# Nanobody substitutions against a Flavobacteriaceae protein tyrosine phosphatase

Target, a protein tyrosine phosphatase from Flavobacteriaceae (possibly one domain of it): MSEQPSKKEFYRLEDFGIKTILNFRRLKDDAKKAKGTQLQLEHLPLKAAEINEKDIITGLQIINTAQKPILIHCWHGSDRTGVMTAAYRIVFENWSKEDAIKEFRRPEFGYHEKWYPNLVDLLNDLDVTKIRDELGL

Starting nanobody (sequential numbering, as for the target): EVQLVESGGGLVQAGGSLRLFCAASGFTLSKYPTAWLRQAPGKRREWVALIDTYGITYYADSVKDRFTISRDNAKNTVSLQMNSLKPEDTAIYFCARIAPGEPPLWGQGTQVTVSS

Modelled complex:
Amino acid sequence: MSEQPSKKEFYRLEDFGIKTILNFRRLKDDAKKAKGTQLQLEHLPLKAAEINEKDIITGLQIINTAQKPILIHCWHGSDRTGVMTAAYRIVFENWSKEDAIKEFRRPEFGYHEKWYPNLVDLLNDLDVTKIRDELGL
Amino acid sequence: EVQLVESGGGLVQAGGSLRLFCAASGFTLSKYPTAWLRQAPGKRREWVALIDTYGITYYADSVKDRFTISRDNAKNTVSLQMNSLKPEDTAIYFCARIAPGEPPLWGQGTQVTVSS
Repeated sequence: MSEQPSKKEFYRLEDFGIKTILNFRRLKDDAKKAKGTQLQLEHLPLKAAEINEKDIITGLQIINTAQKPILIHCWHGSDRTGVMTAAYRIVFENWSKEDAIKEFRRPEFGYHEKWYPNLVDLLNDLDVTKIRDELGL
Repeated sequence: EVQLVESGGGLVQAGGSLRLFCAASGFTLSKYPTAWLRQAPGKRREWVALIDTYGITYYADSVKDRFTISRDNAKNTVSLQMNSLKPEDTAIYFCARIAPGEPPLWGQGTQVTVSS
């Protein structure tokens, strides 16, 4: 039912201190719903089956530079947000790939590994040193 | 009946620590972003910390590196660990559920008083 915040809900997000919204959804963005707020809107359309390291770098750069708090969503499914969160753990919080993947696989995150096994492969293959250099870390 | 209840407030000396708890009943807390806000006497309510549904945390500049928000899914609680407390941290602290399509859900607040 509730796939995205309504316009009224966008005003409430600003009241709770949210500064930035990052949306991974391919077909919609938040611009019309956020009209009249001071929310910073970032859109990085992703397909779970096709996410690559460049997408990870782009997403992490947006998160790194955005005004916080940042709300990250794709409103449908958890695969795209989950893999980006795992990459965040590895790159910004210095988690091992093993620990980040273990968290990503926890049932409450809703990762569809059968359909998107590429996402674990992606995390294992990340060149963390390169990514940190590109992010200025 | 859905509700949030804050606890753990009290009087503490400057430089001390305190841990606040926000317990949810009637809903699963981890399905929603949760924020801590505070209101000092004569001031507007201000945001302090936020934890999203995926567990990423954010902090206001004034509390960064001193406060830690965390969530315990088994206990259905969010907590705020407050270290290196200062008199300016004195306020009523509220937790809030951020829920698209619904009115905000607030707790009753818990008083934190930091003496010099």

All structures and outcomes here are computed predictions, and none has been tested experimentally.

## Step 1: L50R

What does arginine do at position 50 in the nanobody's CDR2?

Prediction: Computed binding goes down. L50 only grazes target I18 and P69, and the arginine variant cannot be placed reliably. A charge probably suits these nonpolar neighbors poorly.

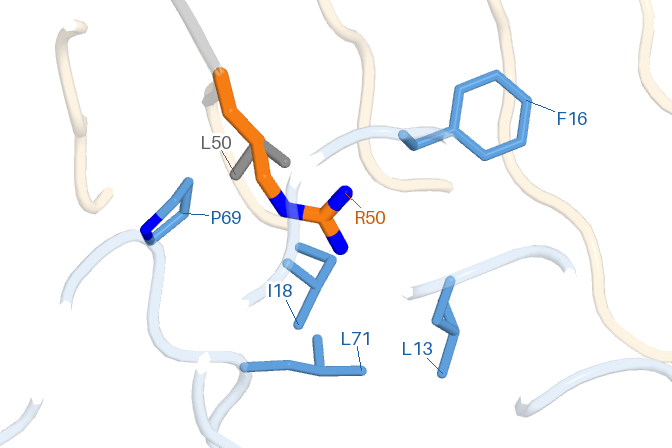
L50R overlaid on the earlier pose near target I18 and P69, with the old side chain gray, the new one orange and target residues blue. These views use one predicted model apiece and draw its polar contacts as dashes; some don't hold up in repeat predictions, and the text doesn't count them.

## Step 2: E102P

How does proline compare with glutamate at 102 in CDR3?

Prediction: Predicted affinity holds level. E102 brushes target E9 and R12, while proline makes no lasting contact. The nanobody shifts and its P104 leaves R12. The glutamate seems to contribute little, and the working design keeps it.

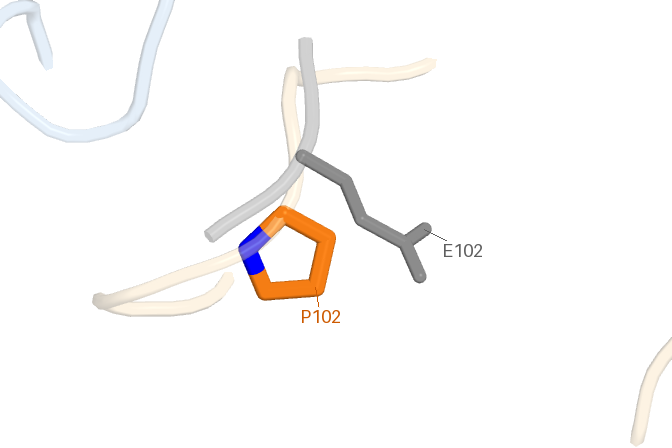
E102P with the old binder overlaid on the new pose and no target residue near enough to draw.

## Step 3: A96L

What follows from enlarging A96, at the base of CDR3, to leucine?

Prediction: The modelled interaction gets weaker. Alanine rests against target F16, and leucine leaves the pose uncertain. Both are nonpolar, so crowding is the likely problem.

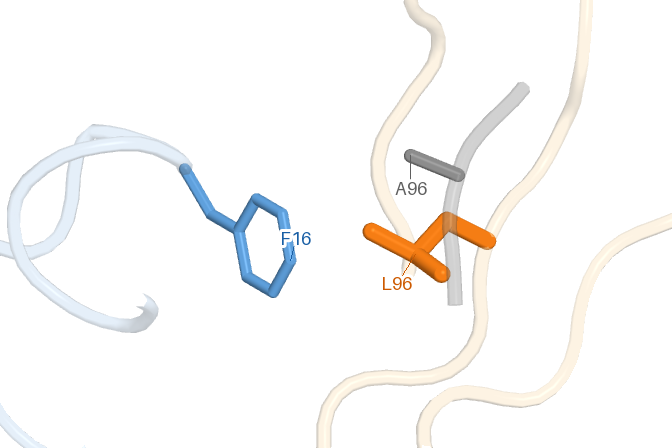
A96L beside target F16.

## Step 4: Y58L

Can leucine stand in for Y58 in CDR2?

Prediction: It is predicted to weaken binding. The tyrosine lies against target K68, P69 and I70, and no dependable pose emerges without it. Leucine may lack the breadth to cover this stretch.

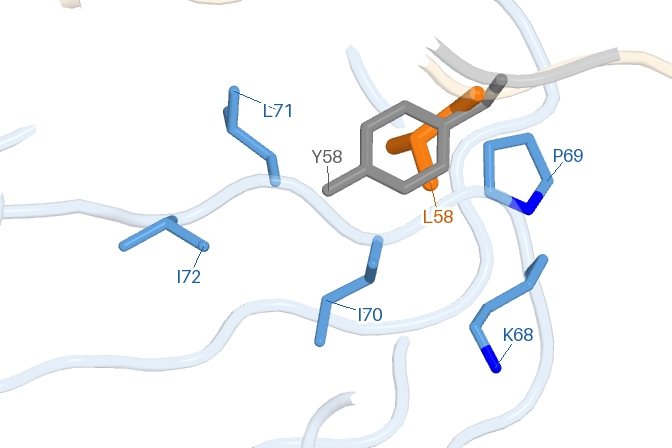
Y58L with target K68, P69 and I70.

## Step 5: P100D

What happens when aspartate replaces P100 in CDR3?

Prediction: Computed binding hardly moves. Proline skims target P5 and E9, whereas aspartate, in a shifted pose, forms salt bridges with target R25 and K33. Nanobody W47 gains a hydrogen bond to the target's F16 backbone, but P104 loses R12. The new charge pairs bring no net benefit, so proline stays.

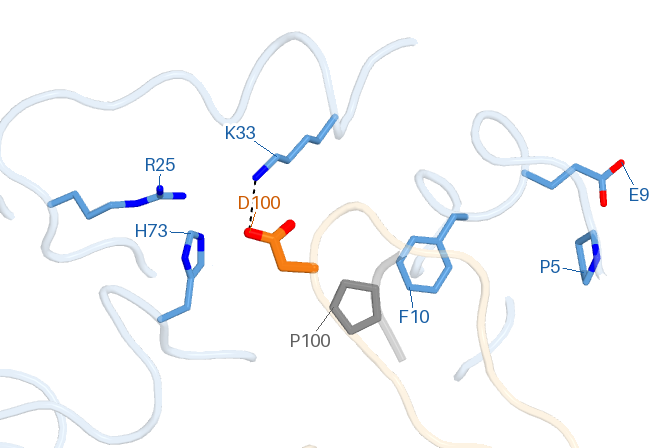
P100D among target P5, E9, R25 and K33.

## Step 6: I98R

How does arginine fare at position 98 in CDR3?

Prediction: Predicted affinity falls. Isoleucine sits against target F16, and the arginine variant finds no convincing placement. Burying a charge beside that ring may be costly.

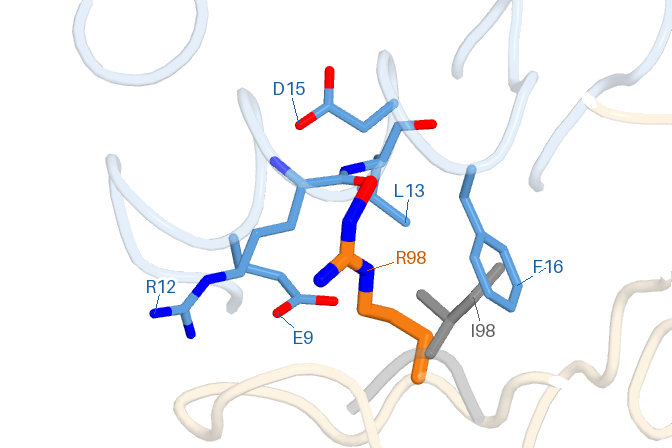
I98R near target E9, R12, L13 and F16.

## Step 7: I56N

What does polar asparagine do in place of I56 in CDR2?

Prediction: It scores about even with the working design. Packing against target T85 and Y88 gives way to a hydrogen bond with target R89. The pose moves, and nanobody W47 bonds to the F16 backbone. These exchanges apparently cancel, and isoleucine is retained.

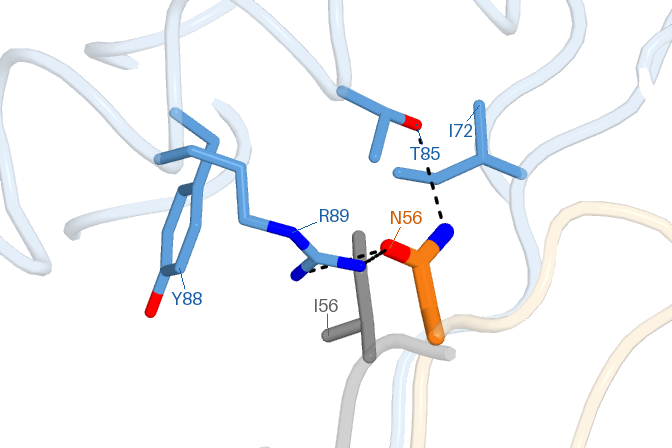
I56N with target T85, Y88 and R89.

## Step 8: Y58I

How does isoleucine serve at position 58 in CDR2?

Prediction: The variant scores below the working design. Tyrosine's fit against target K68, P69 and I70 is replaced by an uncertain pose. Together with Y58L, this suggests that greasiness alone is insufficient and that the ring or its hydroxyl matters.

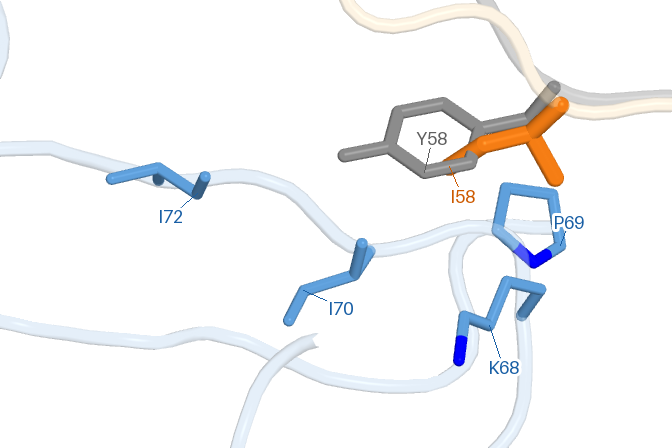
Y58I beside target K68, P69 and I70.

## Step 9: P103D

What comes of exchanging P103 in CDR3 for aspartate?

Prediction: Computed binding goes up, and P103D enters the working design. Proline only just reaches target R12, and aspartate has no stable partner, so direct contacts do not explain the gain. It may come from the accompanying shift: nanobody W47 hydrogen-bonds to the F16 backbone and I98 reaches target I18, although P104 leaves R12.

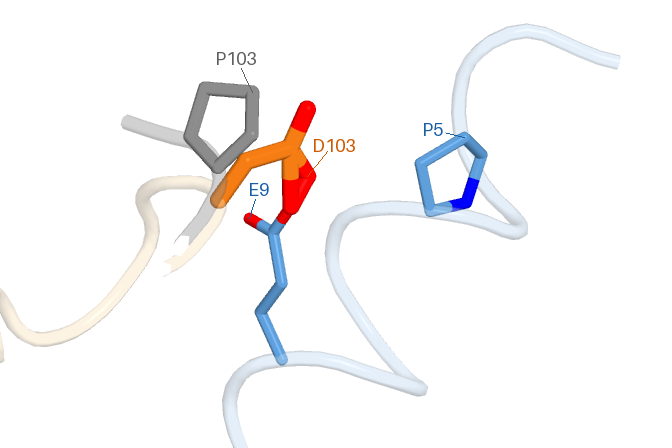
P103D near target P5 and E9, with the old binder overlaid on the new pose.

## Step 10: P104E

What is the effect of glutamate at 104 in CDR3?

Prediction: The modelled interaction is essentially unchanged, so proline remains. The side chain trades contact with target F16 for R12. Nanobody P100 moves from target H73 to P5, the G101 backbone bonds to target E9, and I98 loses I18. Gains and losses seem to balance.

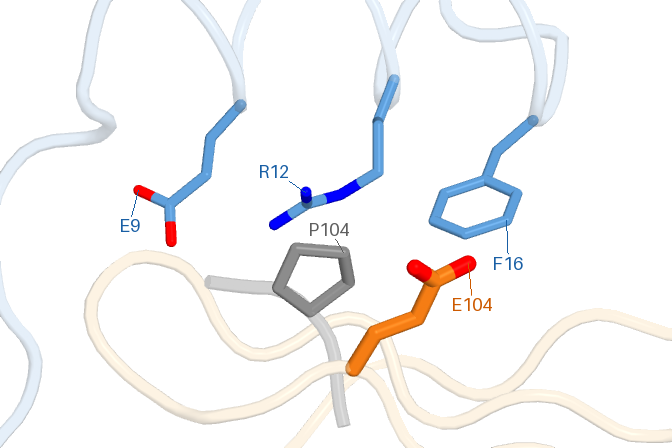
P104E with target E9, R12 and F16.

## Step 11: I98Y

How does tyrosine compare with I98 in CDR3?

Prediction: Predicted affinity rises sharply, and I98Y joins P103D in the working design. Isoleucine touches target F16 and I18. Tyrosine lies against E9, L13 and F16 and hydrogen-bonds to E9, so a ring with a polar tip appears to match this partly nonpolar, partly acidic helix face.

The nanobody also resettles. Its P33 and A35 meet F16 and W47 reaches target K68. Meanwhile P33 leaves target L71, L37 leaves F16, and W47 gives up its bond to the F16 backbone.

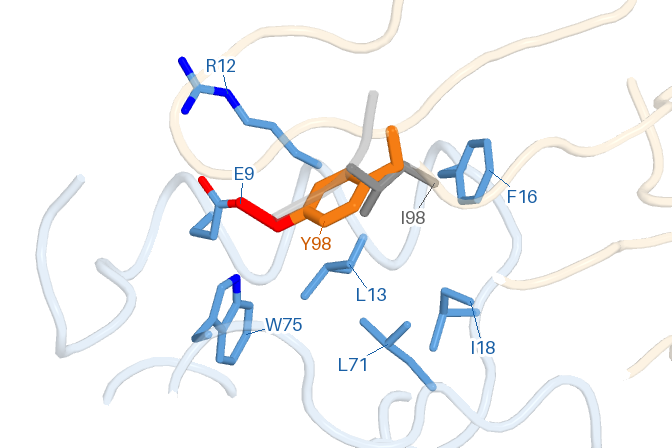
I98Y among target E9, L13, F16 and I18.

## Step 12: Y98E

What does glutamate do at the same CDR3 position?

Prediction: It is predicted to weaken binding greatly. Glutamate keeps contact with target L13 and F16 and forms a salt bridge with R12, but the hydrogen bond to E9 gives way to two negative charges close together. Nanobody P33 also loses F16. Repulsion and the missing ring probably outweigh the salt bridge.

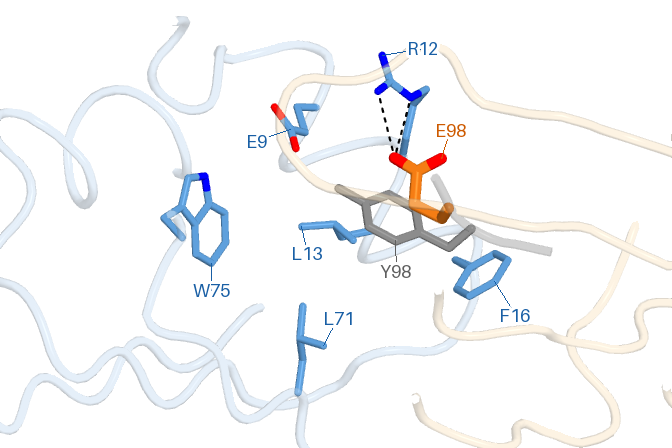
Y98E with target E9, R12, L13 and F16.

## Step 13: Y98R

And what if Y98 becomes positively charged arginine?

Prediction: The variant scores far below the working design. Tyrosine's contacts with target E9, L13 and F16 are exchanged for an unresolved pose, even though arginine could in principle pair with E9. Across the residues tried, this site seems to prefer an uncharged side chain.

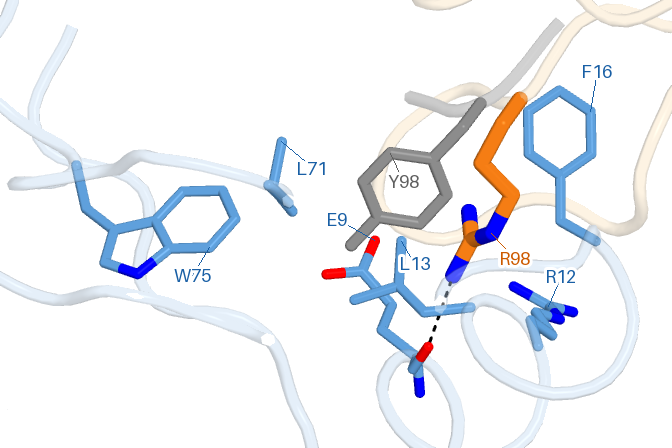
Y98R near target E9, L13 and F16.

## Step 14: P104I

How does isoleucine fare in place of P104 in CDR3?

Prediction: The modelled interaction gets stronger, and P104I is carried forward. Both residues contact target R12 and F16, but the nanobody's E102 backbone now hydrogen-bonds to R12. Isoleucine may free the loop while preserving the nonpolar contact with F16, which glutamate lost in the earlier background.

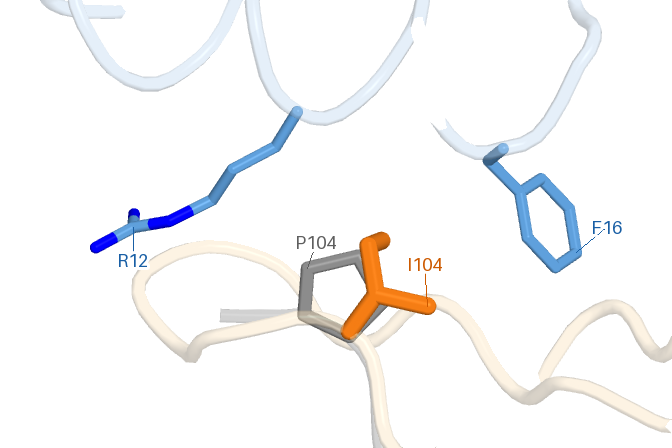
P104I against target R12 and F16.

## Step 15: G101N

What changes when G101 in CDR3 becomes asparagine?

Prediction: Computed binding stays about the same, and glycine is kept. Either residue bonds to target E9 through its backbone, which probably explains the tolerance. Nanobody I104 also reaches target D15, without evident benefit.

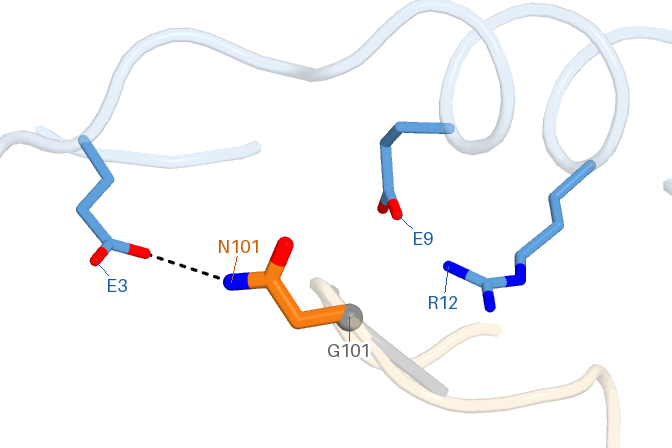
G101N near target E3, E9 and R12.

## Step 16: Y54L

Can leucine take over from Y54 in CDR2?

Prediction: Predicted affinity falls steeply. Tyrosine spans target T81, G82, T85 and F109. Leucine keeps T85, F109 and the backbone hydrogen bond to target R89, but loses T81 and G82. The ring's longer reach appears important.

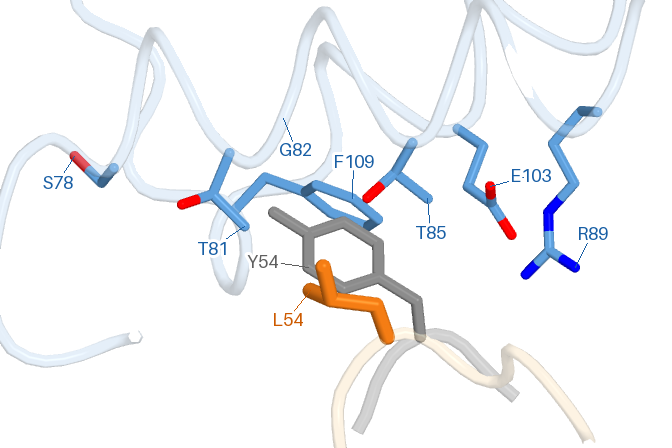
Y54L with target T81, G82, T85, R89 and F109.

## The final design

The best design is I98Y+P103D+P104I, which scores far above the start and has a confidently predicted interface. In this complex, nanobody D103 forms a salt bridge with target R12, a contact absent when the substitution first appears.

Final sequence: EVQLVESGGGLVQAGGSLRLFCAASGFTLSKYPTAWLRQAPGKRREWVALIDTYGITYYADSVKDRFTISRDNAKNTVSLQMNSLKPEDTAIYFCARYAPGEDILWGQGTQVTVSS

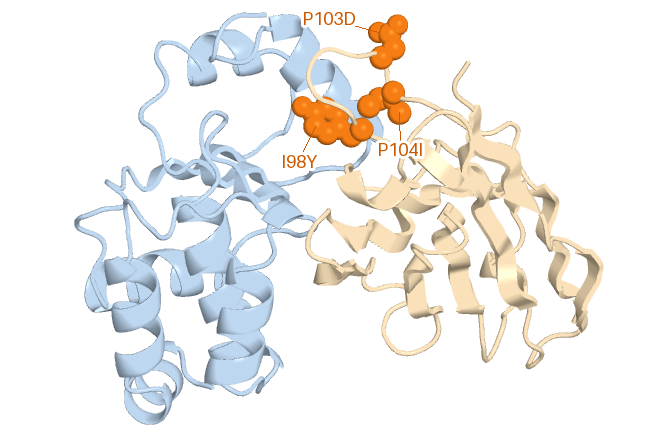
The final complex, with the target pale blue, the nanobody pale orange and the substituted side chains as orange spheres.

## What this target wants from a binder

The predictions favor a close, largely nonpolar enclosure of target F16, supplied by nanobody P33, A35, L50, A96, Y98 and I104. Position 96 does better small, 50 with leucine than arginine, and 104 with isoleucine than proline. Tyrosine is the best residue tried at 98, where it covers target L13 and F16 and bonds to E9. Along the same helix, the nanobody backbone at 101 and 102 bonds to E9 and R12, and aspartate is favored at 103.

The models also favor two CDR2 tyrosines: Y54 against target T81, G82, T85 and F109, and Y58 against K68, P69 and I70, next to framework W47. The substitutions tried at nanobody positions 56, 100, 101 and 102 make little difference.

The predictions argue against either charge at 98, arginine at 50, leucine at 96, and aliphatic replacements for Y54 or Y58. A new salt bridge alone does not ensure higher predicted affinity.